# Fitting an antibody to holo-[acyl-carrier-protein] synthase

A greasy patch with charged surroundings asks two things of a binder: cover the hydrocarbon closely, and leave the neighboring charges with water or a suitable partner. The largely helical site considered here, on a cyanobacterial holo-[acyl-carrier-protein] synthase, poses this problem to an antibody Fv. All structures and effects on binding below are a computational model's plausible guesses, and none has been measured.

Target: MIIDIQRQIYQSLSKSQAQNLGVVGQGIYLVEIDKFQMLRNILGESFEQRCFTEGERGHSFSGTRRLQFFAGRWAAKEAVVKAMERSRIPENSWLEIEIPKKATGEPSVLLTGEVKTIAQQLGIKRWLLSISHTSSYAVASAIALSS

Starting design: VH: QVQLQESGPGLVAPSQSLSITCTVSGFLDYLTLDNWVRQPPGKGLEWLGMIAELGIERYNSALKSRLSISKDNSKSQVFLKMNSLHTDDTARYYCARLEDLTRAYWGQGTTVTVSS VL: DIVLTQSPASLSASVGETVTITCRASGNAEKTLAWYQQKQGKSPQLLVYYGSRLADGVPSRFSGSGSGTQYSLKINSLQPDDFGSYYCQHYEPVFTFGGGTKLEIK

The two are predicted to dock like this:
């Protein structure tokens, strides 16, 4: 099901992008917020420290808003990894994928370290990223562009 | 079709160390928790510890000083080490992978006997 | 650490009966409780997670319920294949098993 959705989105984007934007890859990832909360509780405060940068953790959200925020950022990181093909990405590289907020309010992708090097080798120059959530799910879509 | 298989020493002397390897086959896209559980003959299940895909470790507090769990993702292996063995450590040792807290995959277990 | 107390420790029942196994937690478990079945000579298998959700492939005659410190596993219309041991497990922040309940055929 997720693979079929990704294929359909890719085909649709190719039709809508008559501009030849040079798509290197794409990924979509869905997070069930209740499962994310349970995993966070099991793994403890070190989970946030291992998966989210200081910049990402610096927002003073609490309760449900904090959970939704991090579920969305997690979905975005997973979508980025899928767009680069997970087999290429070193284990425990989550801090090298930051999802900061632009001044205009939308999320963006900032890569560092080995993940940045891999992205450069793949010819990735820019990212398109969208994040959305409901009370039960967070979803992210990432598109890697060569130009 | 995730499969797990434990490989251990069978017989170990008291005061020595136990090392068990869990080899995992099958590919998963979700965050996983890899657990070690033991069962002494005729007794219940005892959780020993776990290591997450992220490298975060948790241990049974009563056994923590003797346990070490590690993994090598390039070989799809999870390792258990237990020091200072006693005869009471005789048990069947299982590795188990928990996927998204909703699916659990267990090895067949390997029996370890601690005896002189 | 949360201690889990299962009752009864053993239970005899006939095929077709309905049985209930209980698990009491020493503190609030917040429905982070699972149930496992272990048949003689086999590895444990997950039956229930999140307190009440059935794992894939588990028959609907199994049901989990409870909240706070009190949890139950109910097995309707016992089948021959249901006999074995049952364990509750709490999994936050460390994992803990209950002492087990042995379900034997009468």
């Amino acid at each position: 099901m997720i693979i079929d959705i990704q294929r359909q989105i890719y085909q649709s984007l190719s039709k809508s992008q008559a501009q030849n934007l040079g798509v290197v890859g794409q990924g979509i990832y869905l997070v069930e917020i209740d499962k994310f909360q349970m995993l966070r509780n099991i793994l403890g405060e070190s989970f946030e420290q291992r998966c989210f940068t200081e910049g990402e953790r610096g927002h003073s959200f609490s309760g449900t808003r904090r959970l939704q925020f991090f579920a969305g950022r997690w979905a975005a990181k997973e979508a980025v990894v899928k767009a680069m093909e997970r087999s290429r990405i070193p284990e425990n590289s989550w801090l090298e994928i930051e999802i900061p907020k632009k001044a205009t309010g939308e999320p963006s992708v900032l890569l560092t370290g080995e993940v940045k090097t891999i992205a450069q080798q793949l010819g990735i120059k820019r990212w398109l990223l969208s994040i959305s959530h409901t009370s039960s799910y967070a979803v992210a879509s990432a598109i890697a562009l060569s130009s | 079709q995730v499969q797990l298989q434990e490989s251990g020493p069978g017989l170990v002397a008291p005061s020595q160390s136990l090392s068990i390897t869990c080899t995992v086959s099958g590919f998963l896209d979700y965050l996983t928790l890899d657990n070690w559980v033991r069962q002494p003959p005729g007794k219940g299940l005892e959780w020993l510890g776990m290591i997450a895909e992220l490298g975060i470790e948790r241990y049974n507090s009563a056994l923590k000083s003797r346990l070490s769990i590690s993994k090598d993702n390039s070989k799809s292996q999870v390792f258990l080490k237990m020091n200072s063995l006693h005869t009471d450590d005789t048990a069947r040792y299982y590795c188990a992978r928990l996927e998204d807290l909703t699916r659990a995959y267990w090895g067949q277990g390997t029996t370890v006997t601690v005896s002189s | 650490d949360i201690v889990l107390t299962q009752s009864p420790a053993s239970l005899s029942a006939s095929v077709g009966e309905t049985v209930t196994i209980t698990c009491r937690a020493s503190g609030n478990a917040e429905k982070t409780l699972a149930w496992y079945q272990q048949k003689q000579g086999k590895s444990p298998q997950l039956l229930v997670y999140y307190g009440s959700r059935l794992a894939d492939g588990v028959p609907s005659r199994f049901s989990g319920s409870g909240s706070g410190t009190q949890y139950s596993l109910k097995i309707n219309s016992l089948q021959p294949d249901d006999f074995g041991s049952y364990y509750c497990q709490h999994y936050e922040p460390v994992f803990t098993f209950g002492g087990g309940t042995k379900l034997e055929i009468k």

Numbering runs sequentially along each chain, without an antibody numbering scheme. Antibody residues carry the label VH or VL, and unlabelled residues belong to the target.

At the start, VH Leu31, Leu33, Leu54, Ile56 and Leu101 together cover the target's Met38, Leu39, Ile42, Leu43 and Phe47. Around them, VH Asp29 pairs with Lys82, VH Glu53 with Arg86, and VL Arg53 with Glu32. Each mutant is made from, and compared with, the best design so far.

## 1. VH D29T/Y30R/R58K/L101G

This mutant is inferior by the score and is set aside. VH Thr29 loses the salt bridge to Lys82, while VH Gly101 only grazes the surface where leucine covered Met38, Leu39 and Ile42. VH Lys58 keeps a hydrogen bond to the backbone of Ile42 but lets go of Leu43. VH Arg30 gains packing against Glu78 and Trp94, apparently too little to compensate. No single mutation can be blamed.

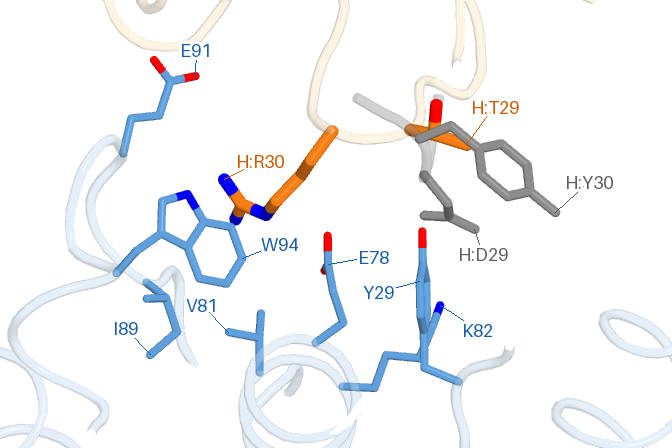
VH Y30R and D29T near the target's Glu78, Lys82 and Trp94, with old side chains gray, new ones orange and target residues blue. Only one of the repeated predictions is pictured each time, with dashes for its possible hydrogen bonds; some don't hold up in repeat predictions, and the text doesn't count them.

## 2. VL R53K

The score is essentially unchanged, and arginine stays. Lysine keeps the positive charge but loses the salt bridge to Glu32. That pair may be worth little, as is common where water competes for exposed charges.

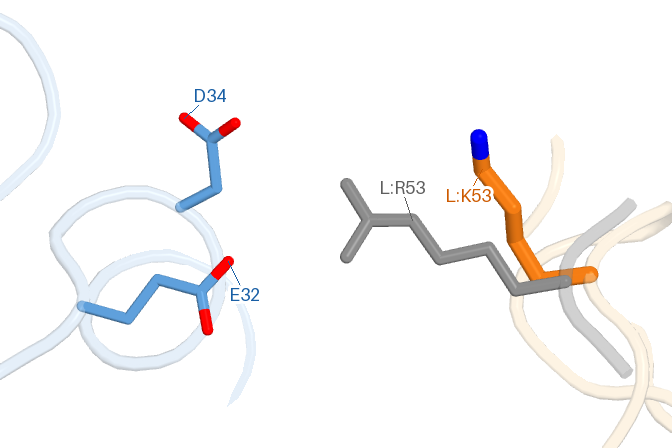
VL R53K beside the target's Glu32 and Asp34.

## 3. VL E92G/P93Q

These CDR-L3 mutations are predicted to stabilize the complex, and both are kept. VL Gly92 gives up the glutamate's hydrogen bond and packing with Asn41, but VL Gln93 rests against Ile42, which proline only brushed. Introducing glycine and removing proline both loosen a backbone, so the loop may settle more comfortably on the helix.

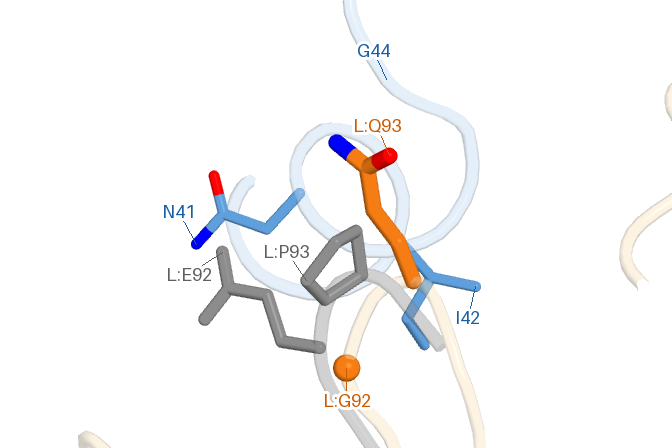
VL P93Q and E92G near the target's Asn41, Ile42 and Gly44.

## 4. VL R53L/Y91E

The pair is expected to hurt and is dropped. VL Leu53 loses the bridge to Glu32, although lysine lost it without evident cost. Suspicion therefore falls partly on VL Glu91, which places a charge where tyrosine lay at the edge of the nonpolar Met38 and Ile42. Leucine could also carry its own penalty.

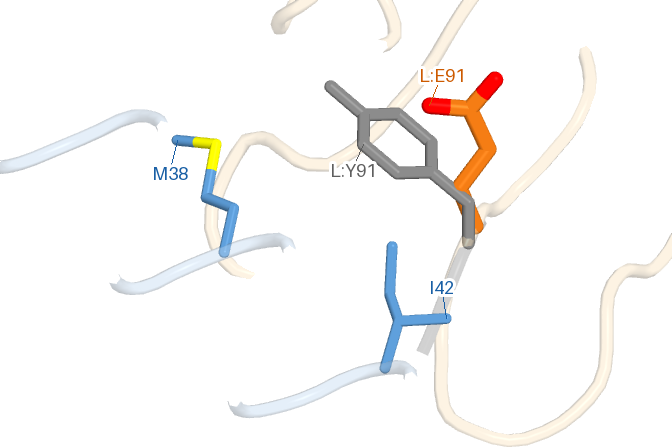
VL Y91E near the target's Met38 and Ile42.

## 5. VH T102E

No appreciable change in stability is predicted, so the mutation is not adopted here. In CDR-H3, VH Glu102 forms a salt bridge with Lys35, which threonine hardly reached. However, VL Tyr50 stops packing against that lysine, and the gain and loss may cancel.

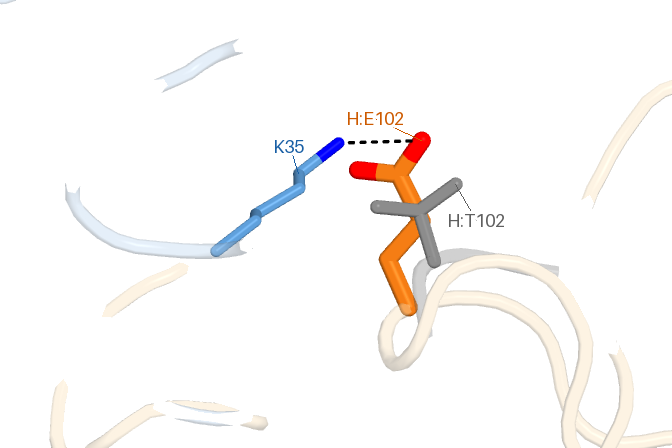
VH T102E beside the target's Lys35.

## 6. VH E53A

This mutant ties by the score, and glutamate remains. In the best design so far, VH Glu53 makes a backbone-mediated hydrogen bond with Asn92 but also lies near the like-charged Glu91. Alanine has no lasting target contact, so it may shed an attraction and a repulsion together.

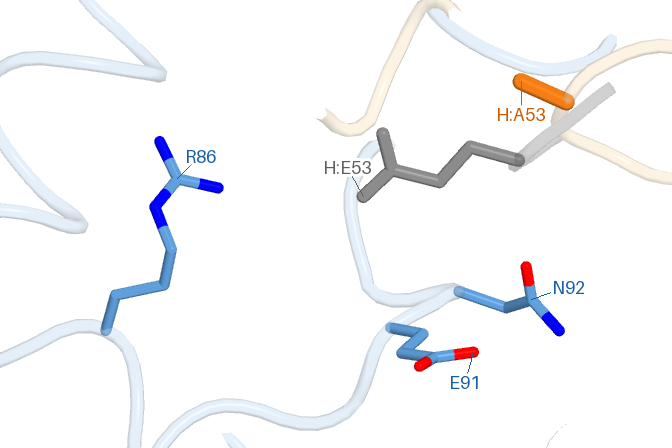
VH E53A near the target's Arg86, Glu91 and Asn92.

## 7. VH F27Q/L54W

Together these mutations are predicted to destabilize the complex, and neither is retained. VH position 27 makes no persistent target contact before or after. VH Trp54 reaches Leu39, Leu43, Trp74 and Trp94 and still touches Cys51, but loses leucine's packing on Phe47 and backbone hydrogen bond to Arg50. Elsewhere, VH Leu101 comes off Ile42. The large ring may gain its contacts by disturbing the surrounding fit.

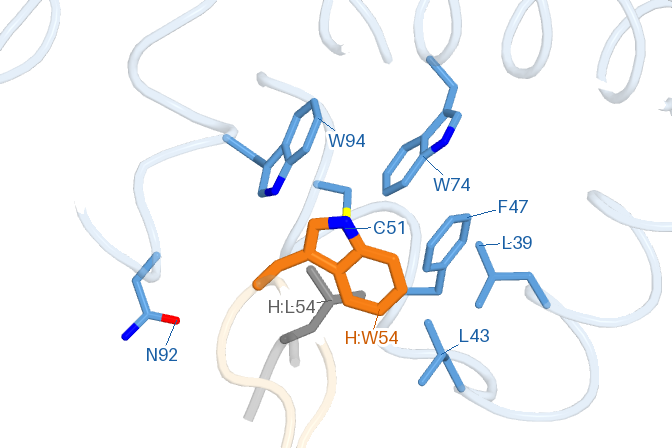
VH L54W among the target's Leu39, Leu43, Phe47, Cys51, Trp74 and Trp94.

## 8. VH A52S

Serine is superior by the score and is carried forward. Both it and alanine only skim Leu43, so the contacts do not explain the gain. The hydroxyl might help organize CDR-H2, but that is conjecture.

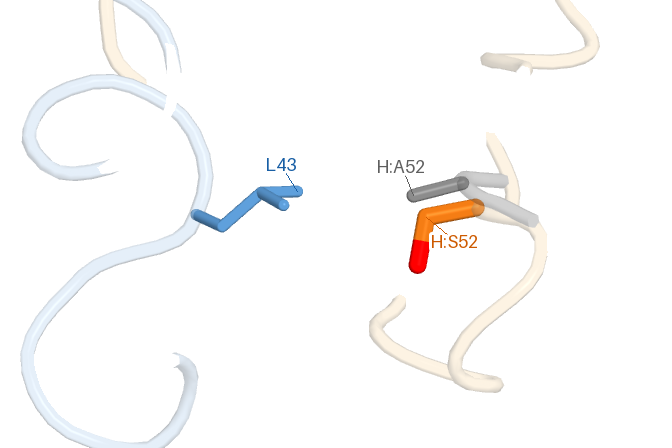
VH A52S beside the target's Leu43.

## 9. VH L54I/D100N

This combination is expected to help and becomes the best design so far. VH Ile54 preserves the packing on Phe47 and Cys51 and the backbone hydrogen bond to Arg50, and adds packing on Arg50 and Asn92. Its neighbor VH Glu53 gains contacts with Asn92 and Trp94. Meanwhile, VH Asn100 gives up the aspartate's salt bridge to Lys35. A better shape at unchanged size could explain the result, though the mutations are not tested separately.

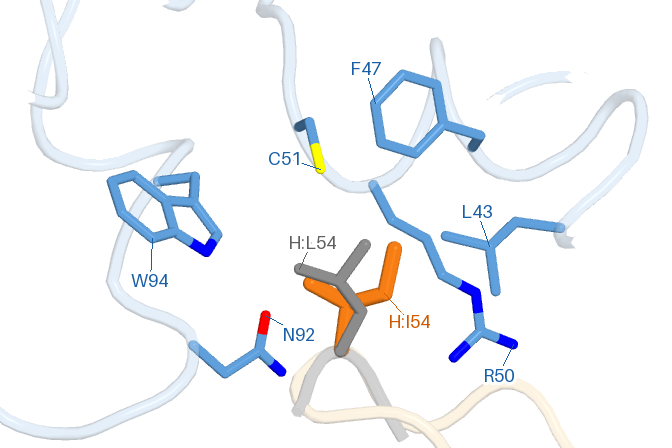
VH L54I among the target's Phe47, Arg50, Cys51 and Asn92.

## 10. VH L101P with VL Y49F

A large destabilization is predicted, and the mutant is discarded. VH Pro101 packs against Lys35 and Met38 but abandons Leu39 and Ile42, and CDR-H2 loses some contacts too. VL Phe49, in the framework, makes only a glancing new contact with Met38. Like glycine earlier, proline lacks leucine's reach, which is the likelier source of trouble.

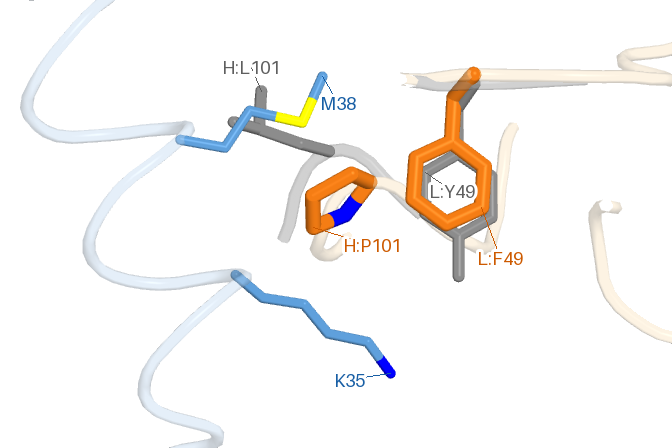
VH L101P and VL Y49F near the target's Lys35 and Met38, with the old binder laid onto the new pose.

## 11. VH S52D

Aspartate is far inferior by the score, so serine stays. The model cannot place this mutant on the target with confidence, leaving no new contacts to interpret. Since serine sits at the fringe of Leu43, a plausible cause is the cost of stripping water from a carboxylate beside hydrocarbon.

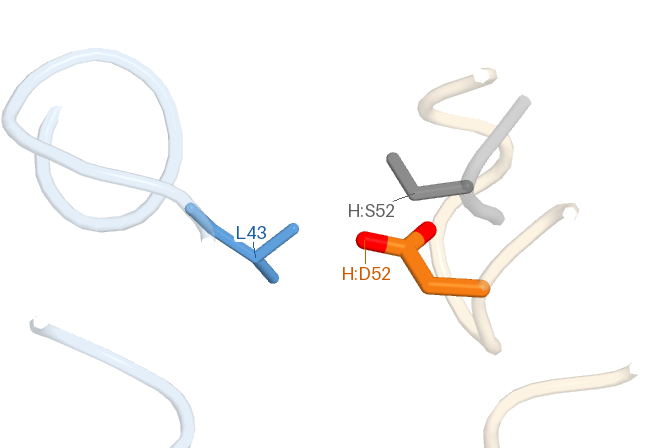
VH S52D and the target's Leu43.

## 12. VH L31I/L33I/R58K with VL R53N

These mutations are expected to hurt and are not kept. VH Ile31 holds Leu39 and Trp74 but loses leucine's contacts with Leu43 and Phe47, although VH Ile33 now packs against Leu43. VH Lys58 shifts its hydrogen bond from the backbone of Leu43 to that of Ile42, and VL Asn53 loses the bridge to Glu32. Thinner coverage of the patch may contribute: isoleucine need not fit where leucine does.

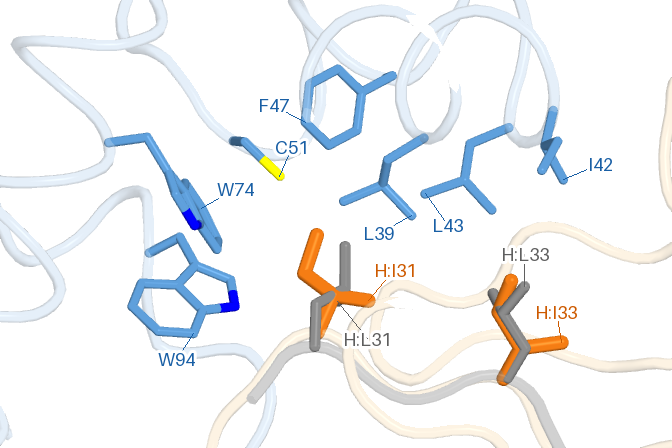
VH L31I and L33I near the target's Leu39, Ile42, Leu43, Phe47 and Trp74.

## 13. VH L28T/L31F/T102E with VL A29I

The mutant is superior by the score, and all its mutations are carried forward. VH Phe31 lies against Leu39, Leu43 and Trp74, though it lacks leucine's contact with Phe47. VH Glu102 bridges to Lys35, and VH Thr28 gives up packing on Glu91 and a backbone hydrogen bond to Arg86. VL position 29 stays clear of the target. Elsewhere, VH Leu33 and Arg58 gain contacts with Ile42.

The aromatic ring may suit the patch. VH T102E was neutral alone, but could matter more now that VH Asp100 no longer pairs with Lys35. Neither idea is tested in isolation.

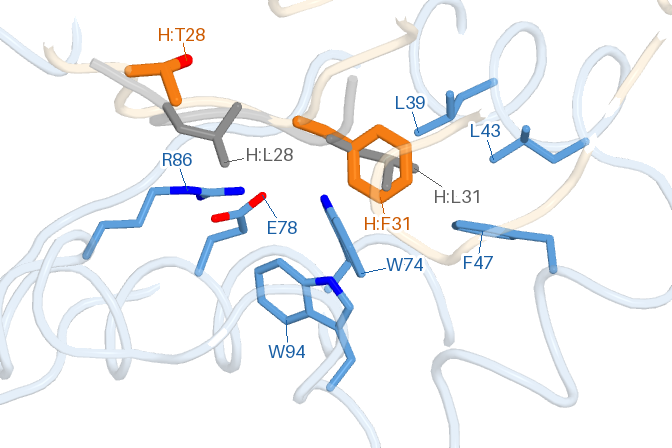
VH L31F and L28T near the target's Leu39, Leu43, Trp74 and Arg86.

## 14. VH F31L/L33I/I56Y with VL Y50S

This set is predicted to destabilize the complex severely and is rejected. VH Leu31 loses Leu43, VH Ile33 loosens its hold on Ile42, and VH Tyr56 keeps Leu43 and Ser46 but loses Arg50. VL Ser50 cannot replace the ring that lay against Lys35 and Met38. Packing erodes on both chains, so the damage may be cumulative.

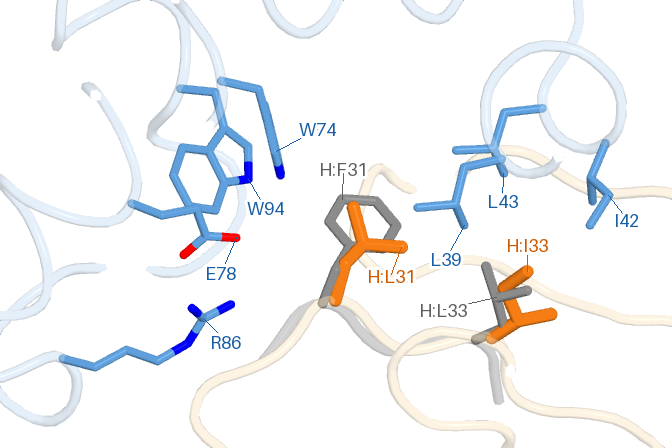
VH F31L and L33I near the target's Leu39, Ile42, Leu43 and Trp74.

## 15. VH S52Y/I56D with VL T32Q/F95W

By the score this mutant is much inferior, and it is set aside. It does make new contacts: VH Asp56 bridges to Arg50, VH Tyr52 packs against Leu43, and VL Gln32 hydrogen-bonds to Asn41. But VH position 56 no longer covers Leu43 and Ser46, VH Ile54 leaves Phe47, and VL Trp95 hardly meets Ile42, where phenylalanine packed. The polar gains apparently cannot pay for the disrupted nonpolar fit.

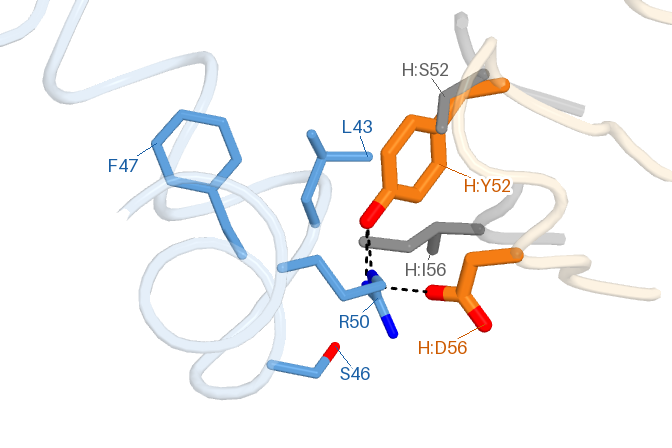
VH I56D and S52Y near the target's Leu43, Ser46, Phe47 and Arg50.

## 16. VH F27Y

Tyrosine is expected neither to help nor to hurt, so phenylalanine stays. The ring trades packing on Ser87 for packing on Arg86, apparently an even exchange.

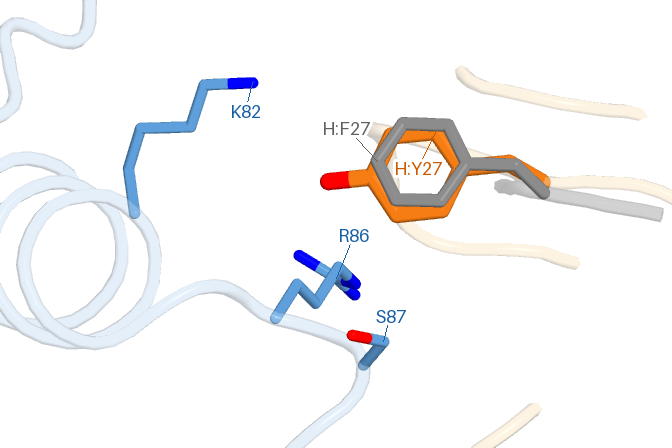
VH F27Y near the target's Lys82, Arg86 and Ser87.

## 17. VH T28N

The prediction is about the same, and threonine is retained. VH Asn28 makes a backbone hydrogen bond with Arg86, which threonine only brushed, but this seems to add little.

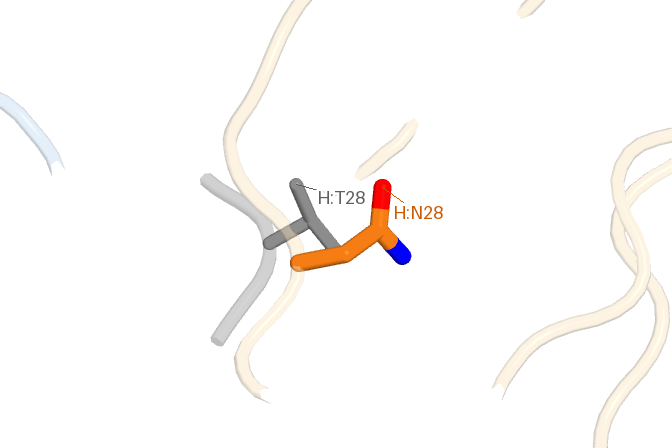
VH T28N, with no target residue close enough to be drawn.

## What this target wants from a binder

The best design overall is mutant 13, carrying VH L28T/L31F/A52S/L54I/D100N/T102E and VL A29I/E92G/P93Q. It is far superior to the start by the score, and its interface is predicted with confidence.

Final design: VH: QVQLQESGPGLVAPSQSLSITCTVSGFTDYFTLDNWVRQPPGKGLEWLGMISEIGIERYNSALKSRLSISKDNSKSQVFLKMNSLHTDDTARYYCARLENLERAYWGQGTTVTVSS VL: DIVLTQSPASLSASVGETVTITCRASGNIEKTLAWYQQKQGKSPQLLVYYGSRLADGVPSRFSGSGSGTQYSLKINSLQPDDFGSYYCQHYGQVFTFGGGTKLEIK

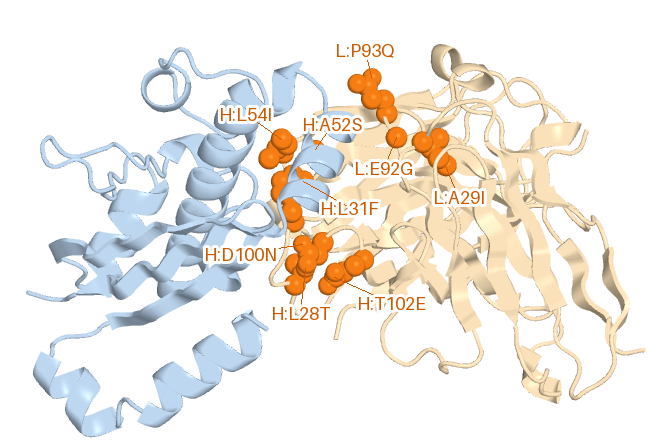
The whole final complex, with the target pale blue, the binder pale orange and side chains that differ from the start as orange spheres.

The predictions favor close nonpolar coverage of Met38, Leu39, Ile42, Leu43, Phe47 and Trp74. On VH, that means phenylalanine at 31, leucine at 33 and 101, and isoleucine at 54 and 56. On VL, Tyr50 covers Lys35 and Met38, while Gln93 and Phe95 meet Ile42. Most of these preferences are inferred from combined mutations. The best isolated evidence concerns VH position 52, where a small, uncharged side chain is favored, serine above alanine.

Around this core, VH Arg58 hydrogen-bonds to the backbone of Ile42 and Leu43, and acidic residues at VH 29, 53 and 102 pair with Lys82, Arg86 and Lys35. Individual salt bridges appear negotiable, since gaining or losing one can leave the score level, and VH positions 27 and 28 tolerate conservative changes.

The predictions disfavor aspartate at VH 52 most directly. Less certainly, they argue against carboxylates at VH 56 and VL 91, bulky rings at VH 52 and 54, and short side chains at VH 101 and VL 50. They favor fitting the nonpolar patch first, and adding polar partners only where that fit survives.